The surface this nanobody covers on the bacterial toxin HicA is built around a proline-containing loop, with hydrophobic side chains from neighbouring helices and charged residues at the edges. All structures and outcomes here are computed predictions, and none has been measured.

Target sequence: MKEITEDIAMLQQRIASIKFNELVRICDRWFGNPRINGGSHRVYAMPWPGDPRVNIQQGRGNTAKAYQVKQVIDALSRLEGQHGSA

Starting nanobody: QVQLVETGGGLVQAGGSLRLSCAASGSTSSLKAVGWFRQAPGKEREFVATIVLRVGSTYYADSVKGRFTISRDNGKNMVYLQMHSLKPEDTAIYYCAAANNLGGGRAEYYDYWGQGTQVTVSS

This is the structural model for those sequences.
Amino acid sequence: MKEITEDIAMLQQRIASIKFNELVRICDRWFGNPRINGGSHRVYAMPWPGDPRVNIQQGRGNTAKAYQVKQVIDALSRLEGQHGSA
Amino acid sequence: QVQLVETGGGLVQAGGSLRLSCAASGSTSSLKAVGWFRQAPGKEREFVATIVLRVGSTYYADSVKGRFTISRDNGKNMVYLQMHSLKPEDTAIYYCAAANNLGGGRAEYYDYWGQGTQVTVSS
Repeated sequence: MKEITEDIAMLQQRIASIKFNELVRICDRWFGNPRINGGSHRVYAMPWPGDPRVNIQQGRGNTAKAYQVKQVIDALSRLEGQHGSA
Repeated sequence: QVQLVETGGGLVQAGGSLRLSCAASGSTSSLKAVGWFRQAPGKEREFVATIVLRVGSTYYADSVKGRFTISRDNGKNMVYLQMHSLKPEDTAIYYCAAANNLGGGRAEYYDYWGQGTQVTVSS
């Protein structure tokens, strides 16, 4: 419970700066095993249909893409938040 | 390996209630989600409900929302499907499924499956 809230807060502060391997660690922790597409894309199943989807791909120099970090934040927030828990 | 065993199926009158149980055993520590699916004769398998084990969040097919409740026990080795206001269209074999990912409504994402339990709703 507290761990997911802490991970969301950290990601929000580091959208532009988080390294890809750090993002992978958070995604694996909460979403479990990804499917690997095209050699480098990590695709995580979500319990809901449609968006947010979580697909992450390493950028230049172990970087994460900001829009993918935002997708992860949205997915974690949905997992954390029951209506009224925010 | 993970083994899943469903229990609690049976014959019930329309408007009635039934509680299905799914017992998980084996290497369960890596499981992230458990879901229920159902298949009526001549129809495709359809998603019913899923629960994310660690956080307890739940997701339902529209056809069962408000009538069915998925839950887990404190040990995280049991998952339940409480069914209320049952209709003849709920008649199906119900399957418990588990995944090392968040699973969702797509059956191909689930790694382990039980043998199923029959639910028959009579008018």

Numbering runs sequentially along each chain, without an antibody scheme. At the start, the binder's CDR2 lies over target Trp30, Pro47 and Trp48. CDR3 pairs its backbone with target Phe31 and Asn33 and sets Leu102 among hydrophobic side chains, while CDR1 contributes Lys32. Each candidate makes substitutions in the binder and is compared with the parent sequence, the best design so far.

We begin with Ser57 to Val together with Asn100 to His, and the prediction is enhanced binding. In CDR2, serine only grazes target Leu79 and Gln82, whereas valine packs against both. In CDR3, histidine keeps the backbone hydrogen bond to target Asn33 and adds packing on it. The extra packing plausibly outweighs the loss of Val55's contact with target Trp30 and Tyr109's hydrogen bond to target Arg35, though neither substitution can take sole credit. This becomes the parent sequence.

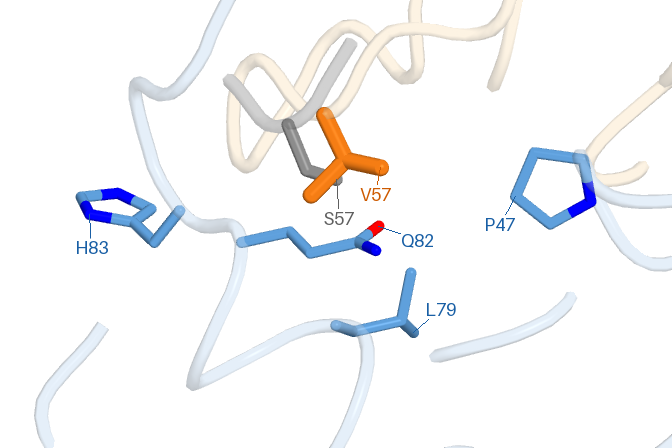
Ser57 to Val near target Pro47, Leu79, Gln82 and His83, with the old side chain gray, the new one orange and the target blue. Throughout, dashed lines are the polar contacts of just the one model drawn; the discussion ignores those that don't recur across predictions.

With His100 to Thr installed, the nanobody is predicted to be an inferior binder. Threonine retains the backbone bond to target Asn33 but trades packing for another hydrogen bond. The ring's contact seems to be worth more, perhaps because water competes for such polar groups. His100 stays.

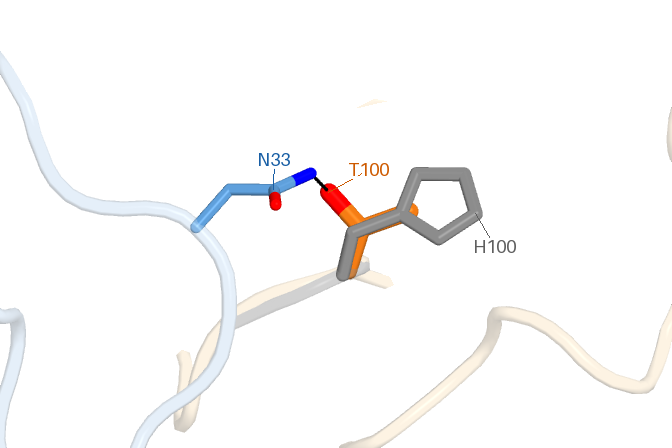
His100 to Thr beside target Asn33.

The Gly104 to Arg variant is predicted to lose a great deal of affinity. This CDR3 glycine skims target Met46 and Pro47, and arginine merely skims Met46 and Trp48. Binder Tyr59 gains a hydrogen bond to target Gln82 but leaves Pro49, and binder Tyr109 stops packing on target Arg35. The loop may need glycine's conformational freedom, and the parent keeps it.

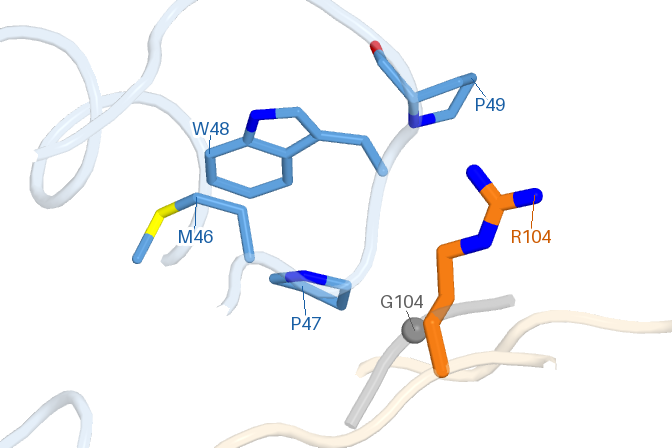
Gly104 to Arg near target Met46, Pro47, Trp48 and Pro49.

For Val55 to Ile with Gly104 to Ala, the predicted call is sharply reduced binding. Isoleucine extends valine's packing on target Met1 to Leu79 and His83, while binder Val57 loses Leu79. Alanine makes the same faint contacts as glycine. A need for glycine would fit, but the two effects cannot be separated, and neither substitution is kept.

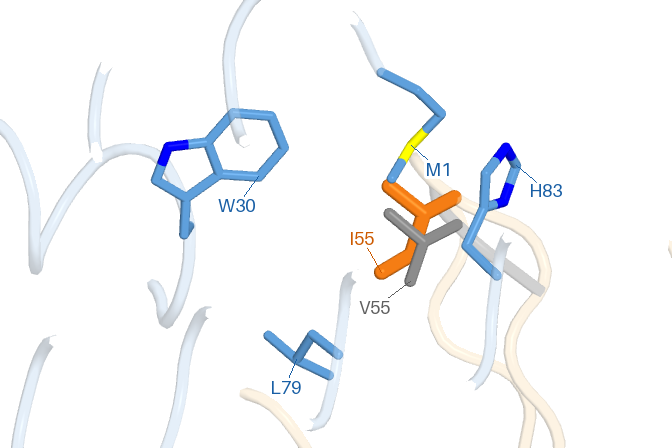
Val55 to Ile among target Met1, Trp30, Leu79 and His83.

Put Thr50 to Glu into CDR2 and the modelled binder is far inferior. Both side chains lie just at the edge of target Pro47. Binder Arg54 and Val55 gain contacts around target Arg29 and Trp30, but Asn101 and Leu102 come off target Ala45 and Leu79. An unpartnered charge beside a nonpolar patch is the likely cost, so Thr50 remains.

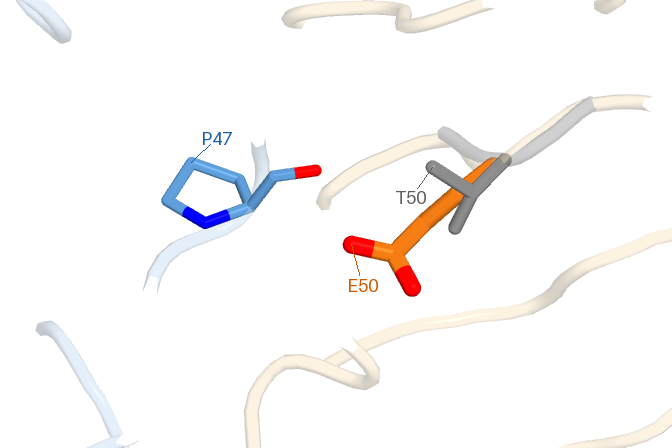
Thr50 to Glu next to target Pro47.

The variant combining Lys32 to Arg and Gly103 to Lys suffers a large predicted loss of affinity. In the parent, Lys32 hydrogen-bonds to the backbone of target Arg29 and packs on Gly32, while Gly103 brushes target Ala45 and Met46. The variant cannot be placed reliably on the target, so there are no new contacts to interpret. Both substitutions are dropped.

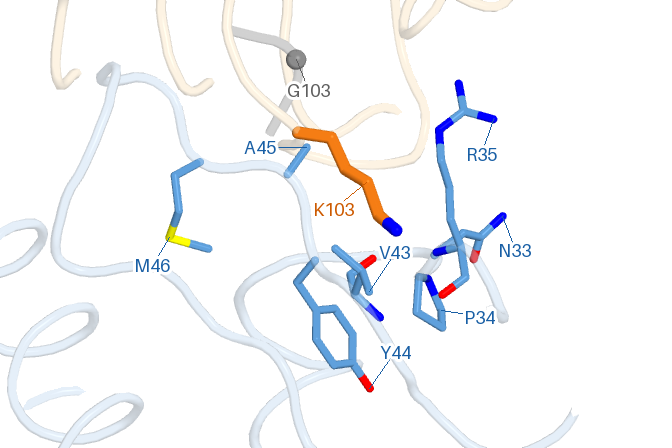
Gly103 to Lys, overlaid on the parent's pose, near target Asn33 to Arg35 and Val43 to Met46.

Turning to Thr58 to Tyr, we find predicted binding essentially unchanged. The ring turns a glancing CDR2 contact with target Ser85 and Ala86 into real packing. These residues end the chain and may be too mobile to reward it. The parent retains threonine.

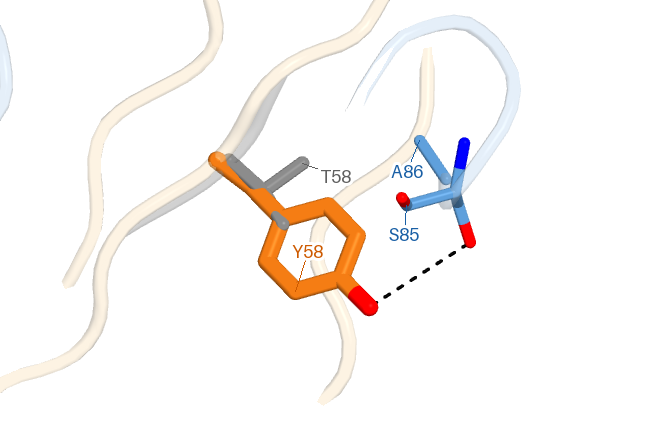
Thr58 to Tyr beside target Ser85 and Ala86.

With Val57 to Tyr in place, the model predicts a superior binder. Tyrosine keeps valine's contacts with target Leu79 and Gln82, reaches Pro47, Trp48 and Arg78, and hydrogen-bonds to Arg78. Binder Val55 also returns to target Trp30. A broad, flat ring appears well suited to spanning the target's loop and helix. This is the new parent sequence.

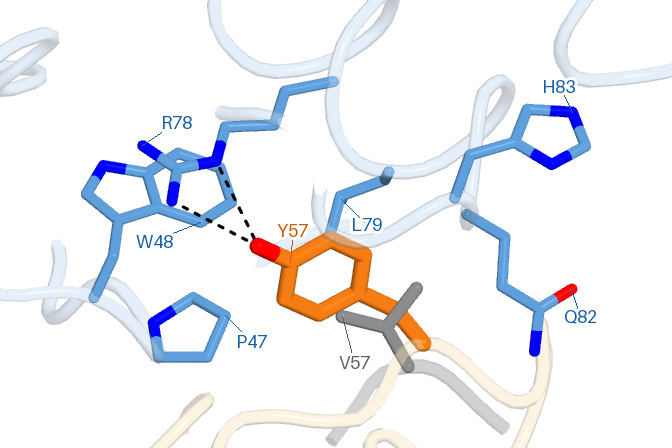
Val57 to Tyr among target Pro47, Trp48, Arg78, Leu79, Gln82 and His83.

The Lys32 to Asn, Gly104 to Met variant is expected to lose affinity. Asparagine gives up lysine's bond to the target Arg29 backbone and hardly reaches Phe31 and Gly32. Methionine gains packing and a backbone hydrogen bond with target Met46, but binder Arg54 now sits close to the like-charged target Arg29. Either substitution could be responsible, and neither is carried forward.

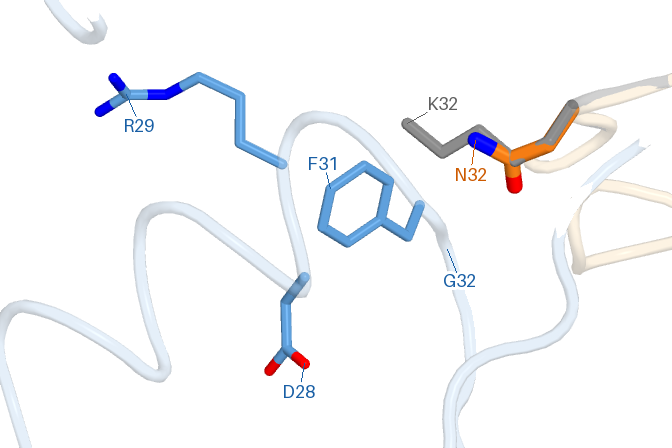
Lys32 to Asn near target Asp28, Arg29, Phe31 and Gly32.

For Gly103 to His, the prediction is much weaker binding. Histidine adds only a faint touch on target Pro47 to glycine's on Ala45 and Met46. Around it, binder Asn101 shifts from target Ala45 to Gly32 and Asn33, His100 loses its backbone bond to Asn33, and Tyr59 leaves target Pro47. A side chain here seems to disturb the seating of CDR3, so glycine stays.

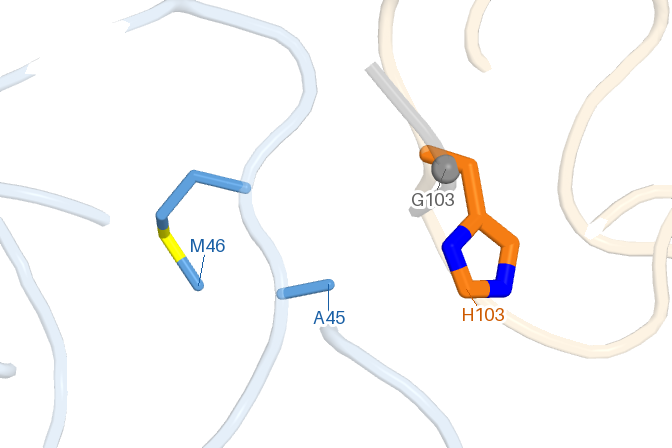
Gly103 to His beside target Ala45 and Met46.

Carrying Val55 to Lys, the nanobody is computed to be a poorer binder. Lysine abandons valine's packing on target Trp30 to form a salt bridge with Glu80. That ion pair apparently does not repay the lost hydrophobic contact, and valine is retained.

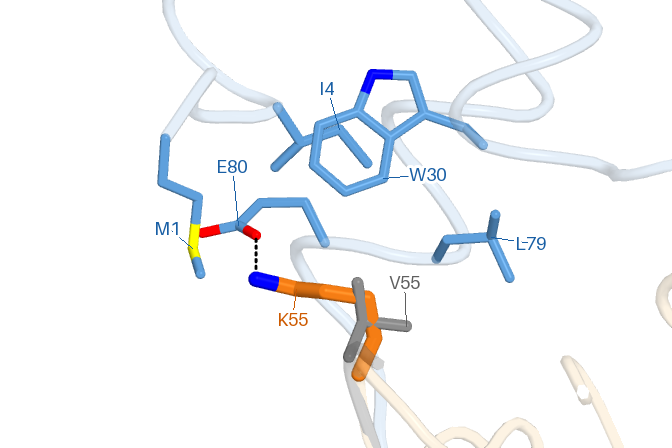
Val55 to Lys with target Met1, Ile4, Trp30, Leu79 and Glu80.

The Leu102 to Phe variant loses heavily in predicted affinity. Phenylalanine keeps leucine's partners, target Phe31, Met46, Pro47 and Leu79, and adds Ala45. Yet binder His100 loses its backbone bond, Asn101 slides off target Ala45, and Tyr59 leaves target Pro47. The ring is probably too large to fit without displacing its neighbours. Leucine stays.

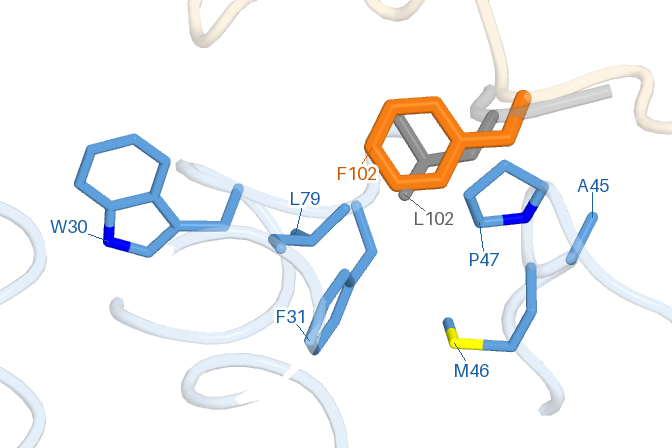
Leu102 to Phe among target Trp30, Phe31, Ala45, Met46, Pro47 and Leu79.

Next is Arg54 to Leu, with no appreciable effect on predicted binding. Leucine packs on target Trp30 as arginine does, but cannot form the salt bridge to Glu3. That ion pair therefore looks dispensable, although with nothing gained the parent keeps arginine.

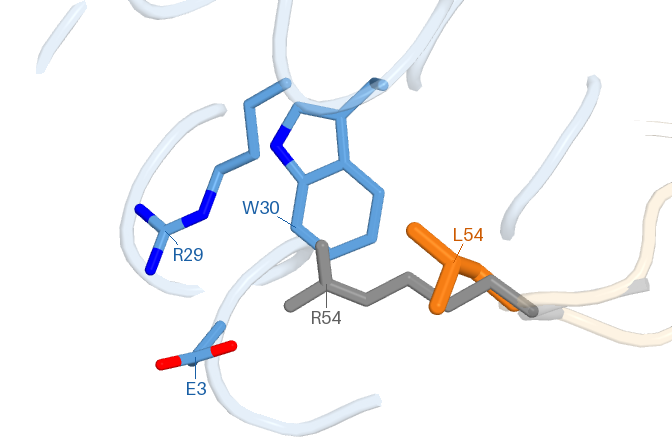
Arg54 to Leu near target Glu3, Arg29 and Trp30.

With Tyr57 to Glu installed, we have a far inferior binder by prediction. Glutamate holds on to target Leu79 and Gln82 but loses Pro47, Trp48 and Arg78, forming no salt bridge with that arginine. A carboxylate seems a poor replacement for the ring's nonpolar face, and tyrosine remains.

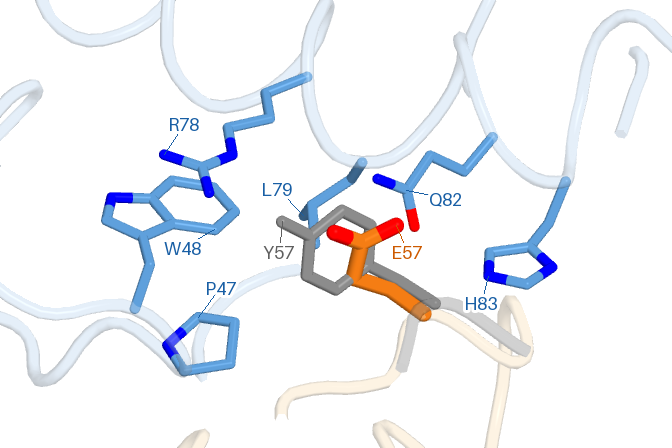
Tyr57 to Glu among target Pro47, Trp48, Arg78, Leu79, Gln82 and His83.

The variant with Val55 to Arg and Tyr57 to Leu gives up affinity in the model. Arg55 leaves target Trp30 for a salt bridge to Glu80, which binder Arg54 also engages. Leu57 keeps only target Leu79 of tyrosine's partners. Charge pairing again appears not to make up for lost packing, though the blame cannot be divided. The parent is unchanged.

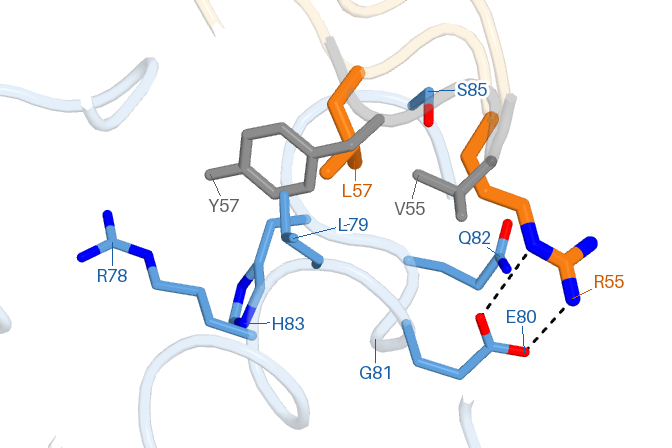
Tyr57 to Leu and Val55 to Arg beside target Arg78 to His83 and Ser85.

For Tyr57 to Phe, the predicted call is about the same binding. Phenylalanine preserves all the packing on target Pro47, Trp48, Arg78, Leu79 and Gln82, losing just the hydrogen bond to Arg78. This suggests that the ring matters much more than the hydroxyl. Tyrosine stays in the parent.

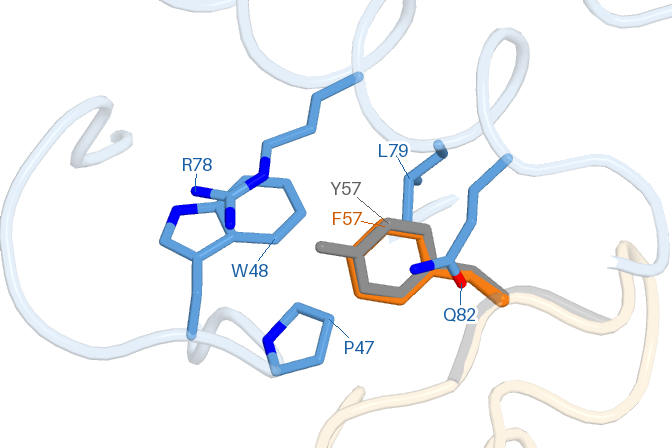
Tyr57 to Phe against target Pro47, Trp48, Arg78, Leu79 and Gln82.

Install Tyr59 to Ile with Asn101 to Tyr, and the binder is expected to be much poorer. Isoleucine keeps target Pro47 and Trp48 but misses Pro49, while Tyr101 adds target Gly32 to asparagine's contact with Ala45. Binder Leu102 loses target Met46, and Arg54 approaches the positive target Arg29. Either substitution might unsettle the interface, and both are discarded.

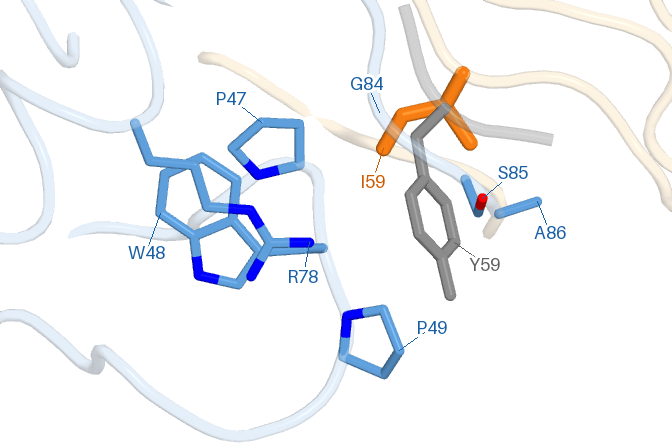
Tyr59 to Ile near target Pro47, Trp48, Pro49, Arg78 and Gly84 to Ala86.

The Val52 to Phe variant has lower predicted affinity. Valine in CDR2 rests on target Pro47, whereas phenylalanine contacts Trp30 and Leu79 instead. The compact fit against the proline seems more valuable than these new contacts, so valine is kept.

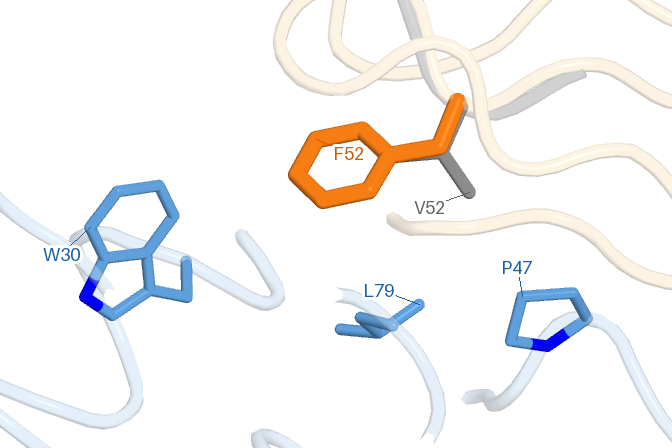
Val52 to Phe among target Trp30, Pro47 and Leu79.

With Tyr57 to Gly, the prediction is a steep drop in binding. Glycine only brushes target Gln82 and His83, and binder Tyr59 loses target Pro49. The ring probably supports its neighbour as well as covering the target itself, and the parent keeps it.

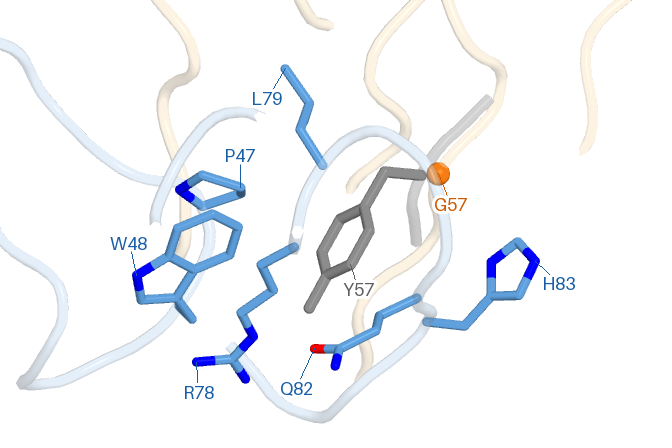
Tyr57 to Gly near target Pro47, Trp48, Arg78, Leu79, Gln82 and His83.

The best design overall carries Ser57 to Tyr, reached through valine, and Asn100 to His. It has a confidently modelled interface and is predicted to bind far better than the starting nanobody.

Final sequence: QVQLVETGGGLVQAGGSLRLSCAASGSTSSLKAVGWFRQAPGKEREFVATIVLRVGYTYYADSVKGRFTISRDNGKNMVYLQMHSLKPEDTAIYYCAAAHNLGGGRAEYYDYWGQGTQVTVSS

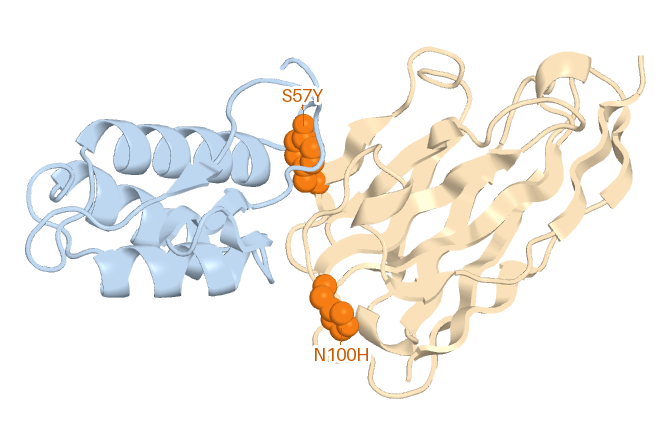
The whole final complex, with the target pale blue, the binder pale orange and side chains that differ from the start as orange spheres.

For this target, the predictions favor well-fitted nonpolar packing around Pro47, Trp48 and Leu79. Binder position 57 needs an aromatic ring, either tyrosine or phenylalanine. Leucine is preferred at 102, and compact valines at 52 and 55 suit target Pro47 and Trp30. Histidine does better than threonine at 100, where the backbone pairs with target Asn33. Binder Lys32, Tyr59 and Asn101 are sensible to retain, although they change only in paired substitutions, and Tyr109, which contacts target Arg35 and Ala45, is untested.

The predictions argue against replacing the binder's glycines at 103 and 104, putting large rings at 52 or 102, introducing acids at 50 or 57, or trading packing at 55 for a salt bridge. Binder positions 54 and 58 tolerate the substitutions tried, but offer no predicted gain.